# Reading a Nanobody Interface, One Edit at a Time

The target is DUF5666 domain-containing protein.

Target sequence: MALYQFKSIISNNIGDSATDVYTVPAAKKSIIIGCSIANITKGNLPAEVKLVKADATEIHLALSTKIKGGTTTDFLAGKKLVMEAGDKINITGKVANGLDCVLSVLEDVD

Starting nanobody, numbered sequentially from its first residue: QVQLVESGGGLVQAEGSLRLSCLVSGDVLSIKFMGWYRQAPGKQREFVALIDSDGSAVYADSVRGRFTISKDNSKKTLYLQMGSLQPEDTAVYYCELMSKDKYWGQGTQVTVSS

The predicted pose of the binder on its target:
Amino acid sequence: MALYQFKSIISNNIGDSATDVYTVPAAKKSIIIGCSIANITKGNLPAEVKLVKADATEIHLALSTKIKGGTTTDFLAGKKLVMEAGDKINITGKVANGLDCVLSVLEDVD
Amino acid sequence: QVQLVESGGGLVQAEGSLRLSCLVSGDVLSIKFMGWYRQAPGKQREFVALIDSDGSAVYADSVRGRFTISKDNSKKTLYLQMGSLQPEDTAVYYCELMSKDKYWGQGTQVTVSS
């Protein structure tokens, strides 16, 4: 029987540097059920969100999606994302300390 | 093909002012953001200011209160008004345009003497 656990993965103060906010553990799989990115500044900011596969293949979930100042955007739009061992969620903002991210994850506990 | 051409750089004394311009040429669809970056010799390029299609602006802490980003859609031009300039503001200033792709200008030199 496969067992799964809910996790919140928190990454604050995301800026212009590409940030791996979550990596699926070795020999595990995960389902991402929410990817909320908040703009904690007063002005509108872009967010770049990528799925990076273990073999380094990159897929954009968002290239430069606008997040209104002081608001949060769900980057999966209510859909789920299956991730395999070594896969990463990578986020890049624009302004130092401009974005906060919460991932809601269902992770294989074996 | 999209081209960005910066102008308005030059030599200015400390506490002085300059206005940079960035002219956008070519067919650009769905401009999402435009901004300014700068790079001093031997340093990494750093963010200066960003403006979106609705006119919402964001600034780096180092320039907030001294610099103002603006745009004129009819002239397809982005501006950076720089006031209270200090020697630390000396750099090559680059214009960036974000649409489906990211585009950069060639840069304009700003030199602030003490």

Every structure and every binding effect described here is computed, not measured.

## 1. Serine 53 to threonine with glutamate 96 to proline

Ser53 lies in CDR2 and Glu96 in CDR3 of the starting nanobody, which serves as the first template. What happens when both change together, serine 53 to threonine and glutamate 96 to proline?

Prediction: The predicted affinity decreases sharply, and the template stays as it is. In the template, Ser53 makes only slight contact with the target's Lys66, while Glu96 forms a salt bridge with the target's Lys94. The variant has no reliably modelled placement, so its own contacts cannot be read. Proline carries no charge to offer Lys94, which may contribute, but the paired edits do not show which one does the harm.

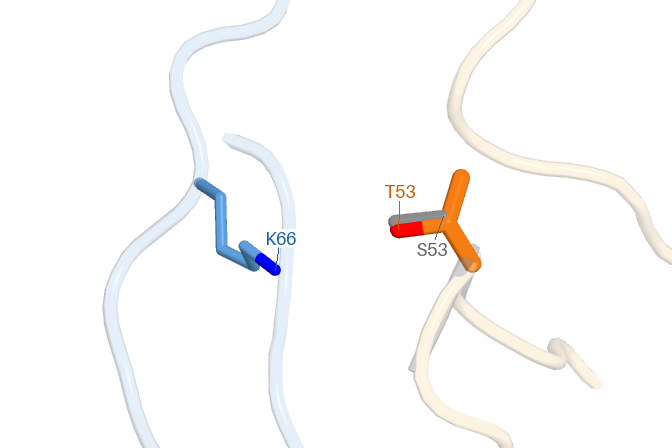
Close-up of serine 53 to threonine laid onto the earlier design's pose, with the target's Lys66; the old side chain is gray, the new one orange and the target residue blue. In every panel, a dashed line is a polar contact in that particular model; some don't hold up in repeat predictions, and the text doesn't count them.

## 2. Valine 58 to phenylalanine

Val58 sits in CDR2. How does the template respond to valine 58 to phenylalanine?

Prediction: This edit decreases the predicted affinity, so the template is kept. Val58 rests against the target's Gly43, Leu45 and Val95. Phe58 keeps all three neighbors and adds the target's Thr41. The cost appears nearby: Asp52 no longer lies against the target's Asn44, and Ser56 loses both its hydrogen bond to the Asn44 backbone and its close contact with that residue. A likely reading is that the larger aromatic ring gains surface at the expense of its neighbors' polar contacts.

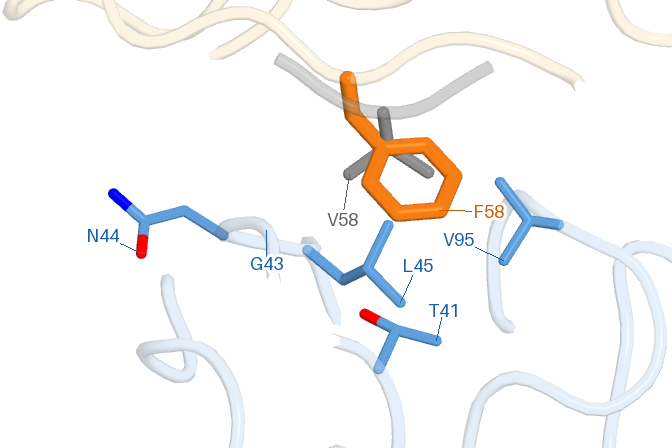
Close-up of valine 58 to phenylalanine, with the target's Thr41, Gly43, Asn44, Leu45 and Val95.

## 3. Serine 56 to tryptophan

Ser56 is another CDR2 residue. What does serine 56 to tryptophan do?

Prediction: There is a sharp decrease in predicted affinity, and the template does not change. The small Ser56 side chain hydrogen-bonds to the backbone of the target's Asn44 and sits close against that residue. With Trp56, the model finds no placement it can trust, so no replacement contacts can be described. Tryptophan is far larger than serine, and the inference is that this spot has little room for it.

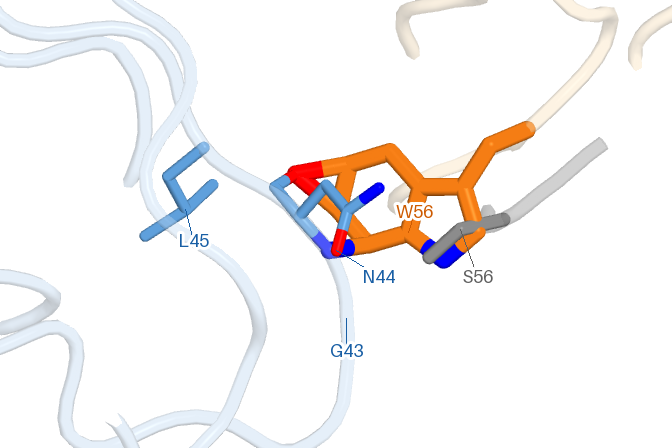
Close-up of serine 56 to tryptophan, with the target's Gly43, Asn44 and Leu45.

## 4. Leucine 50 to valine

Leu50, also in CDR2, is nonpolar, and so is its replacement. What follows from leucine 50 to valine?

Prediction: The predicted affinity increases, and this variant becomes the template. Locally, the edit looks like a loss: Leu50 lies against the target's Pro46, whereas Val50 only grazes the target's Asn44 and Leu45. The gains come elsewhere. The backbone of Phe47 now hydrogen-bonds to the target's Asp16, Phe47 also rests against Asp16, and Lys102 reaches the target's Leu63. Perhaps the smaller side chain lets the surrounding residues settle more closely.

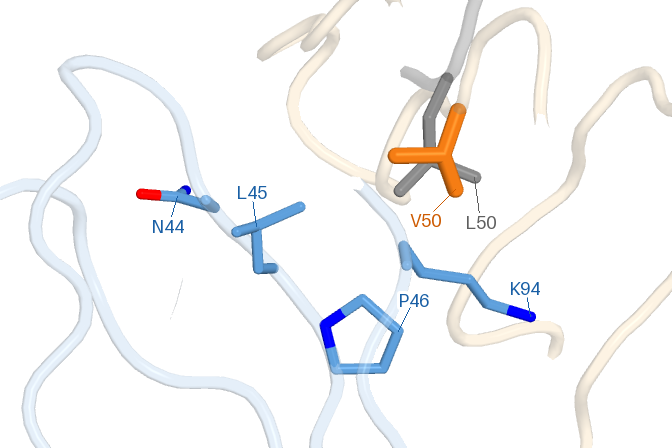
Close-up of leucine 50 to valine, with the target's Asn44, Leu45, Pro46 and Lys94.

## 5. Methionine 98 to alanine

Met98 belongs to CDR3. If the new template takes methionine 98 to alanine, what changes?

Prediction: Predicted affinity decreases, leaving the template in place. Met98 spreads over the target's Pro46, Ser64 and Lys94; Ala98 keeps no steady contact with the target. Other contacts shift too. The Phe47 backbone loses its hydrogen bond to the target's Asp16, and Asp54 exchanges its salt bridge with the target's Lys66 for a hydrogen bond to the target's Asn44. Alanine is nonpolar but short, so it probably cannot cover the surface that methionine does.

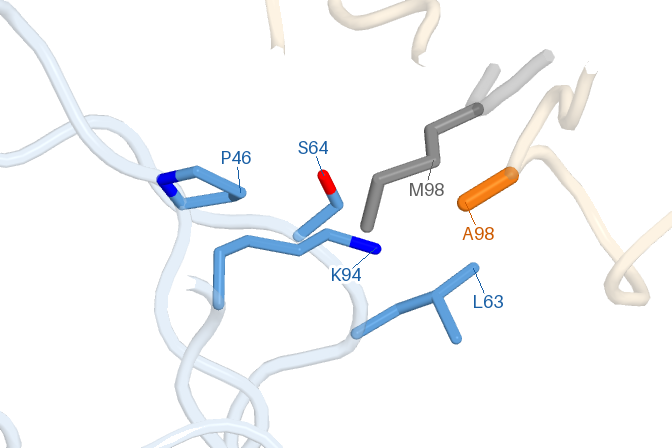
Close-up of methionine 98 to alanine, with the target's Pro46, Leu63, Ser64 and Lys94.

## 6. Methionine 98 to aspartate

The same CDR3 position can instead receive a negative charge. What is the effect of methionine 98 to aspartate?

Prediction: The variant's predicted affinity decreases sharply, and the template stands. Asp98 does form a salt bridge with the target's Lys94, but Met98's broad contact with Pro46, Ser64 and Lys94 is gone. Phe47 loses both of its contacts with the target's Asp16, and Lys102 no longer reaches the target's Leu63. The inference is that one new charge pair does not repay the loss of a large nonpolar side chain here.

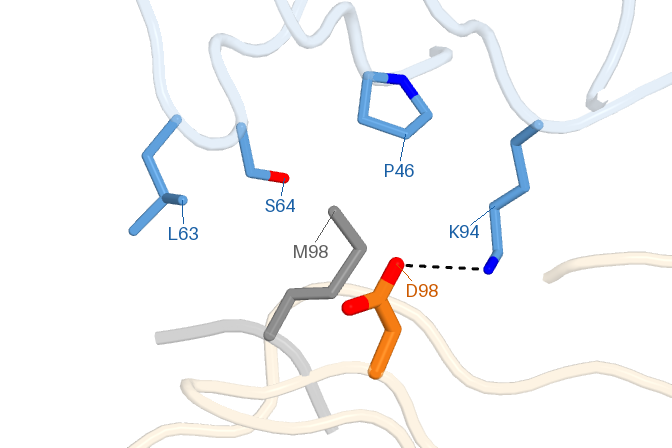
Close-up of methionine 98 to aspartate, with the target's Pro46, Leu63, Ser64 and Lys94.

## 7. Phenylalanine 33 to glutamate

Phe33 is in CDR1. What becomes of the template with phenylalanine 33 to glutamate?

Prediction: A sharp decrease in predicted affinity results, so the edit is not carried forward. Phe33 lies across the target's Asn44, Leu45, Pro46 and Lys66. The model cannot place the Glu33 variant with confidence, which leaves its contacts unknown. Glutamate could in principle attract Lys66, but it is a poor match for the nonpolar Leu45 and Pro46, and that mismatch is the likelier explanation.

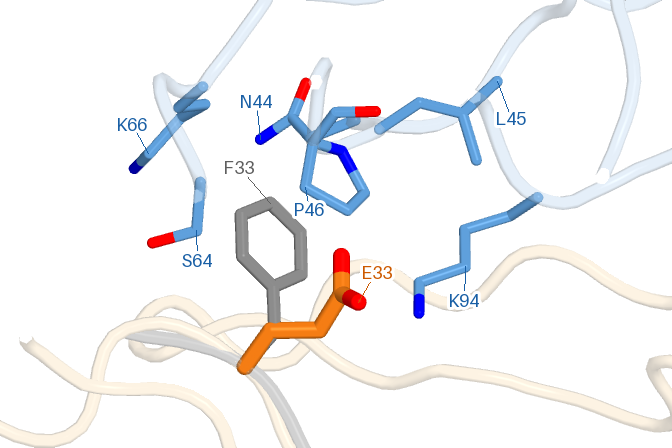
Close-up of phenylalanine 33 to glutamate laid onto the earlier design's pose, with the target's Asn44, Leu45, Pro46, Ser64, Lys66 and Lys94.

## 8. Methionine 98 to threonine

Position 98 in CDR3 now takes a side chain that is smaller and carries a hydroxyl group. What does methionine 98 to threonine do?

Prediction: Here too the predicted affinity decreases sharply, and the template is retained. Met98's contacts with the target's Pro46, Ser64 and Lys94 are the ones at stake, and no dependable pose shows what Thr98 would offer instead. Threonine is shorter and more polar than methionine, so it is probably less able to cover this patch.

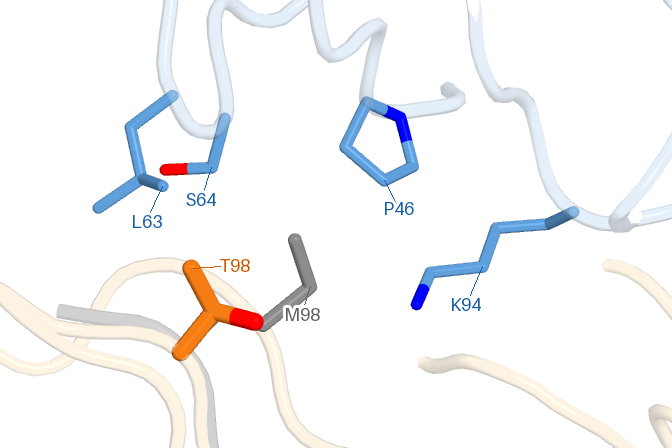
Close-up of methionine 98 to threonine laid onto the earlier design's pose, with the target's Pro46, Leu63, Ser64 and Lys94.

## 9. Glutamate 96 to tryptophan

Glu96 in CDR3 is now edited alone. How does glutamate 96 to tryptophan fare?

Prediction: Predicted affinity falls sharply, and the template remains unchanged. Glu96 holds a salt bridge with the target's Lys94. Tryptophan is large and aromatic but has no negative charge, so that salt bridge cannot form. The variant's pose is too uncertain to reveal any compensating contact. Loss of the charge pair is a reasonable inference for the decrease, though the added bulk may matter as well.

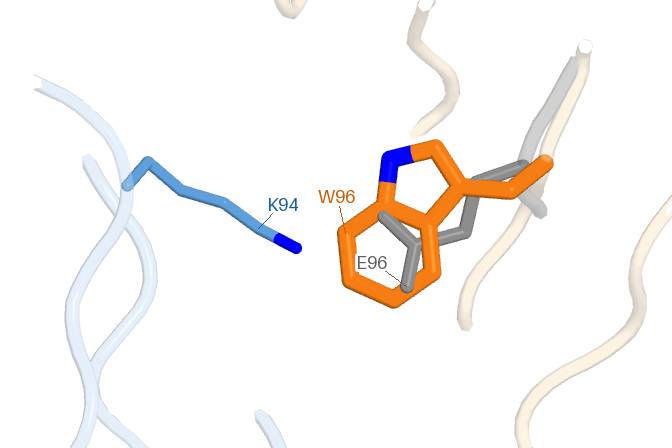
Close-up of glutamate 96 to tryptophan laid onto the earlier design's pose, with the target's Lys94.

## 10. Serine 99 to arginine with aspartate 101 to valine

Ser99 and Asp101 are both in CDR3. What happens when serine 99 to arginine and aspartate 101 to valine are made together?

Prediction: The pair decreases the predicted affinity, and the template carries on. Neither position does much directly: Ser99 grazes the target's Leu63 and Ser64, Asp101 grazes Leu63, and both replacements just touch Leu63. The larger changes are elsewhere. Asp54 trades its salt bridge with the target's Lys66 for a hydrogen bond to the target's Asn44, Met98 leaves Pro46, and Lys102 leaves Leu63. Together the edits make the nanobody more positive against a target site that includes lysines, which may be unfavorable; their separate effects are unknown.

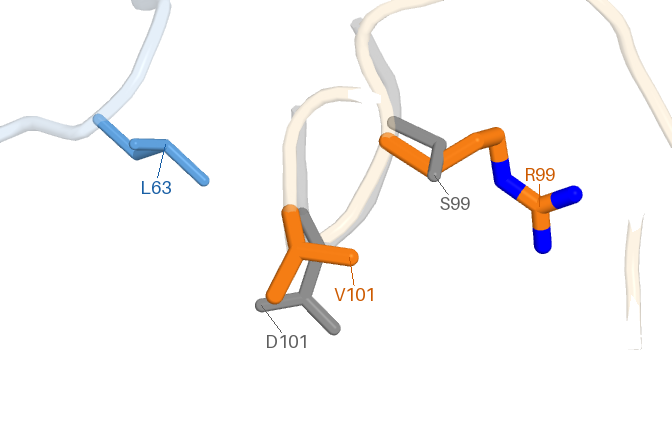
Close-up of serine 99 to arginine and aspartate 101 to valine, with the target's Leu63.

## 11. Valine 50 to alanine with serine 56 to tyrosine

Two CDR2 positions change at once, valine 50 to alanine and serine 56 to tyrosine. What is the result?

Prediction: The predicted affinity decreases sharply, so neither edit enters the template. Val50 has only slight contact with the target's Asn44 and Leu45, while Ser56 hydrogen-bonds to the Asn44 backbone and sits against that residue. No trustworthy pose emerges for the variant. Tyrosine's bulk at position 56 is a plausible problem, in keeping with the tryptophan variant there, but this pair cannot separate it from the effect of alanine 50.

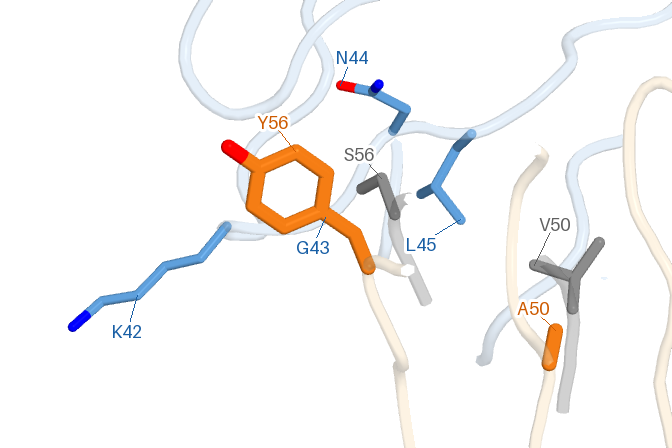
Close-up of serine 56 to tyrosine and valine 50 to alanine, with the target's Lys42, Gly43, Asn44 and Leu45.

## 12. Lysine 32 to serine with aspartate 52 to leucine

Lys32 is in CDR1 and Asp52 in CDR2. What do lysine 32 to serine and aspartate 52 to leucine do in combination?

Prediction: Together they bring a sharp decrease in predicted affinity, and the template is not replaced. Lys32 merely brushes the target's Ser64. Asp52 does more, with a hydrogen bond to the target's Asn44 and a salt bridge with the target's Lys66. The variant cannot be placed reliably. Leucine can make neither of those polar contacts through its side chain, so its arrival is a likely contributor, though the combined edit leaves this unproven.

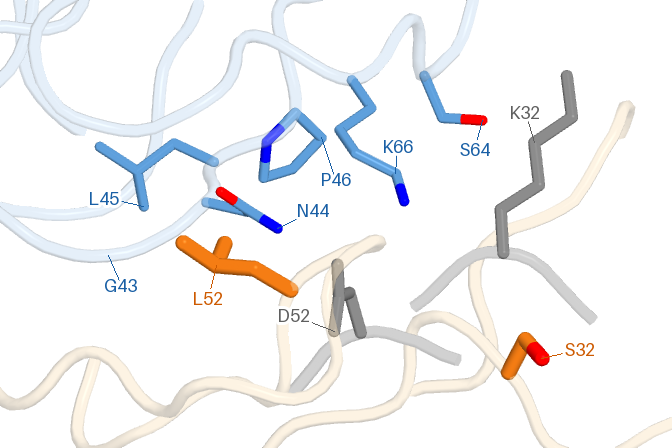
Close-up of aspartate 52 to leucine and lysine 32 to serine laid onto the earlier design's pose, with the target's Gly43, Asn44, Leu45, Pro46, Ser64 and Lys66.

## 13. Valine 50 to tyrosine

Position 50 in CDR2 is tested alone with a large aromatic residue. What follows valine 50 to tyrosine?

Prediction: The result is a sharp decrease in predicted affinity; Val50 stays in the template. Yet Tyr50 makes more contact than Val50's light touch on the target's Asn44 and Leu45. It lies against the target's Pro46, Ser64 and Lys94 and hydrogen-bonds to Ser64. The whole pose shifts, however. Phe33 leaves the target's Asn44, Leu45 and Pro46 for Leu63 and Ser64, and Ser56 gains a hydrogen bond to the target's Lys66. Tyrosine's size probably forces this rearrangement, and its new contacts do not make up for it.

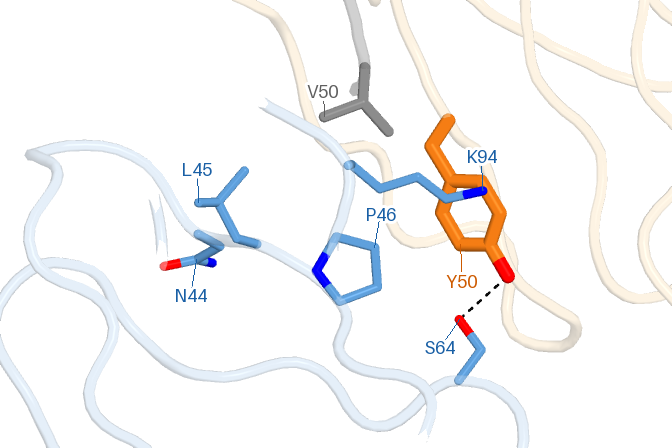
Close-up of valine 50 to tyrosine, with the target's Asn44, Leu45, Pro46, Ser64 and Lys94.

## 14. Glutamate 96 to aspartate

This CDR3 edit keeps the negative charge but shortens the side chain. What does glutamate 96 to aspartate do?

Prediction: Despite the conserved charge, predicted affinity decreases sharply, and the template keeps Glu96. That residue's salt bridge with the target's Lys94 is the contact in question. The model gives no confident view of Asp96, so whether it still meets Lys94 is unknown. Since the charge is the same, the shorter reach of aspartate is the natural suspect.

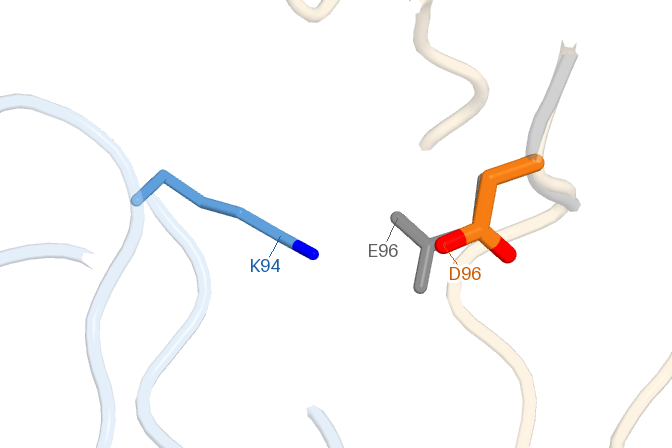
Close-up of glutamate 96 to aspartate laid onto the earlier design's pose, with the target's Lys94.

## 15. Serine 56 to threonine

Threonine retains serine's hydroxyl group and adds a methyl group. How does serine 56 to threonine affect this CDR2 position?

Prediction: Predicted affinity drops sharply, and the template is unaltered. Ser56 hydrogen-bonds to the backbone of the target's Asn44 and sits close against it. Thr56 loses that hydrogen bond and only skims the target's Gly43 and Asn44. Because the hydroxyl group is still present, the extra bulk is the probable cause, suggesting a tight fit.

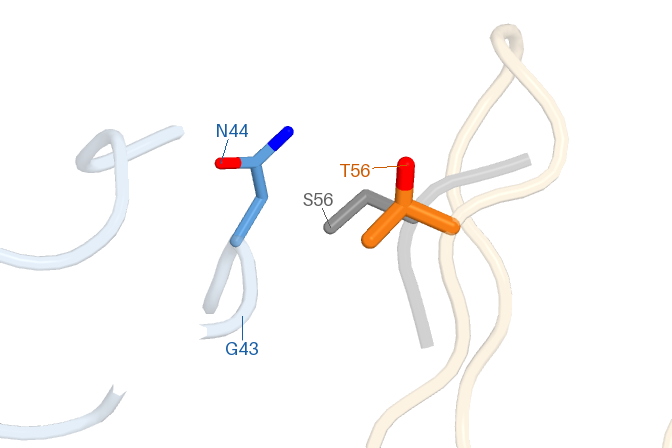
Close-up of serine 56 to threonine, with the target's Gly43 and Asn44.

## 16. Valine 58 to isoleucine

Isoleucine is nonpolar like valine, but slightly larger. What does valine 58 to isoleucine do in CDR2?

Prediction: The edit causes a sharp decrease in predicted affinity, so Val58 remains in the template. Ile58 still rests against the target's Gly43 and Leu45 but loses the target's Val95. The added bulk may fit poorly beside these residues. Even so, one lost contact does not fully explain a decrease of this size.

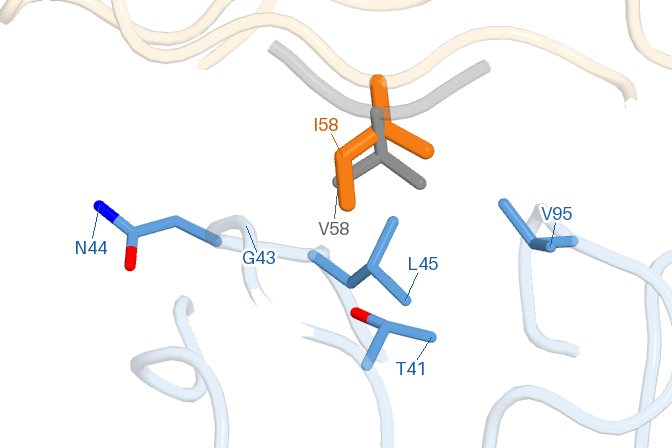
Close-up of valine 58 to isoleucine, with the target's Thr41, Gly43, Asn44, Leu45 and Val95.

## 17. Valine 58 to phenylalanine with glutamate 96 to arginine

One edit in CDR2, valine 58 to phenylalanine, is joined by one in CDR3, glutamate 96 to arginine. What is the combined effect?

Prediction: This variant shows sharply decreased predicted affinity, and the template holds. Val58 touches the target's Gly43, Leu45 and Val95, and Glu96 pairs with the target's Lys94. The new pose is not reliable enough to describe. Arginine would set a positive charge where a negative one meets Lys94, so repulsion is a reasonable inference, but its share of the decrease cannot be isolated from that of Phe58.

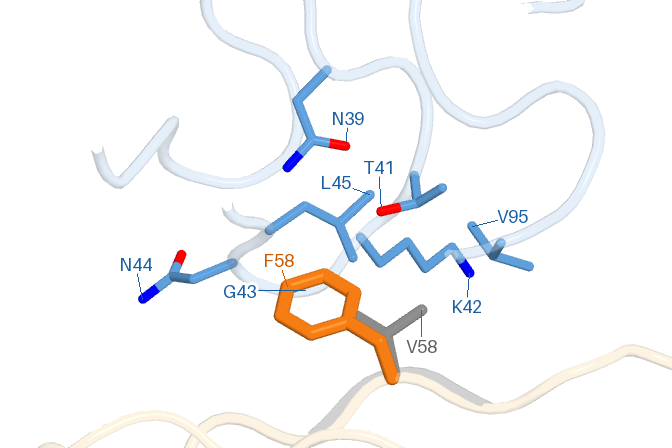
Close-up of valine 58 to phenylalanine laid onto the earlier design's pose, with the target's Asn39, Thr41, Lys42, Gly43, Asn44, Leu45 and Val95.

## 18. Aspartate 54 to glutamate with tyrosine 59 to histidine

Both of these residues are in CDR2. What happens with aspartate 54 to glutamate and tyrosine 59 to histidine?

Prediction: Predicted affinity increases, and the variant becomes the template. The listed contacts barely move: Glu54 keeps Asp54's salt bridge with the target's Lys66, and His59, like Tyr59, only grazes the target's Val95. Glutamate's longer side chain may suit Lys66 better, but the contacts do not explain the gain, and the pair does not show which edit supplies it.

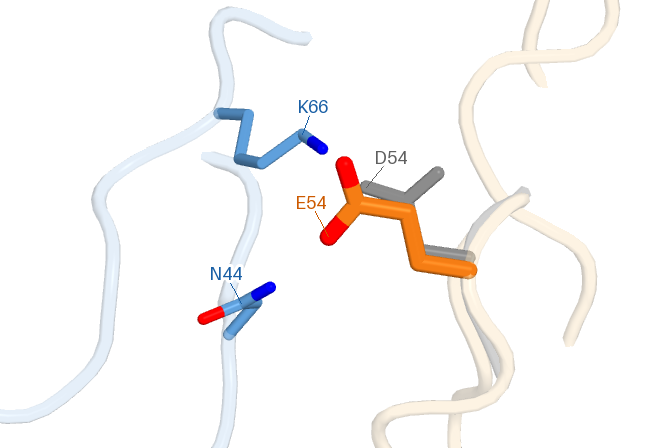
Close-up of aspartate 54 to glutamate, with the target's Asn44 and Lys66.

## The best design overall

The best design is this last variant, which carries Val50, Glu54 and His59. Its predicted affinity is far higher than that of the starting nanobody, and its interface is modelled with confidence.

Final nanobody: QVQLVESGGGLVQAEGSLRLSCLVSGDVLSIKFMGWYRQAPGKQREFVAVIDSEGSAVHADSVRGRFTISKDNSKKTLYLQMGSLQPEDTAVYYCELMSKDKYWGQGTQVTVSS

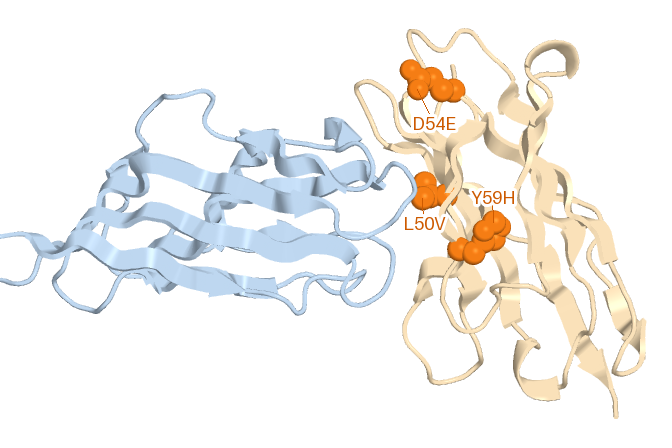
The whole final complex, with the target in pale blue, the binder in pale orange and the side chains that differ from the start as orange spheres.

## What this target wants from a binder

The predictions favor a nonpolar center surrounded by well-placed charges. Phe33 covers the target's Asn44, Leu45, Pro46 and Lys66, and glutamate is a poor substitute. Met98 covers the target's Pro46, Ser64 and Lys94; alanine, threonine and aspartate all do worse, so this position favors a long nonpolar side chain over a short or charged one.

The target's lysines favor acidic partners, but position and length matter. At 96, glutamate is preferred to aspartate and tryptophan; proline and arginine also appear in losing pairs. At 54, an acid facing the target's Lys66 is kept throughout, with glutamate present in the best design. Asp52 reaches both Asn44 and Lys66 of the target, though its importance is tested only alongside another edit.

CDR2 favors economy of size. Ser56 fits closely against the target's Asn44, and even threonine is too much. Val58 is preferred to isoleucine and phenylalanine. At 50, valine outdoes both leucine and tyrosine, while alanine is seen only in a losing pair. What to avoid, then, is added bulk at these three CDR2 positions, loss of the acid at 96, and any trade of Met98's coverage for a single charge. More contact at the edited residue is no guarantee of a better prediction: the whole interface has to hold together.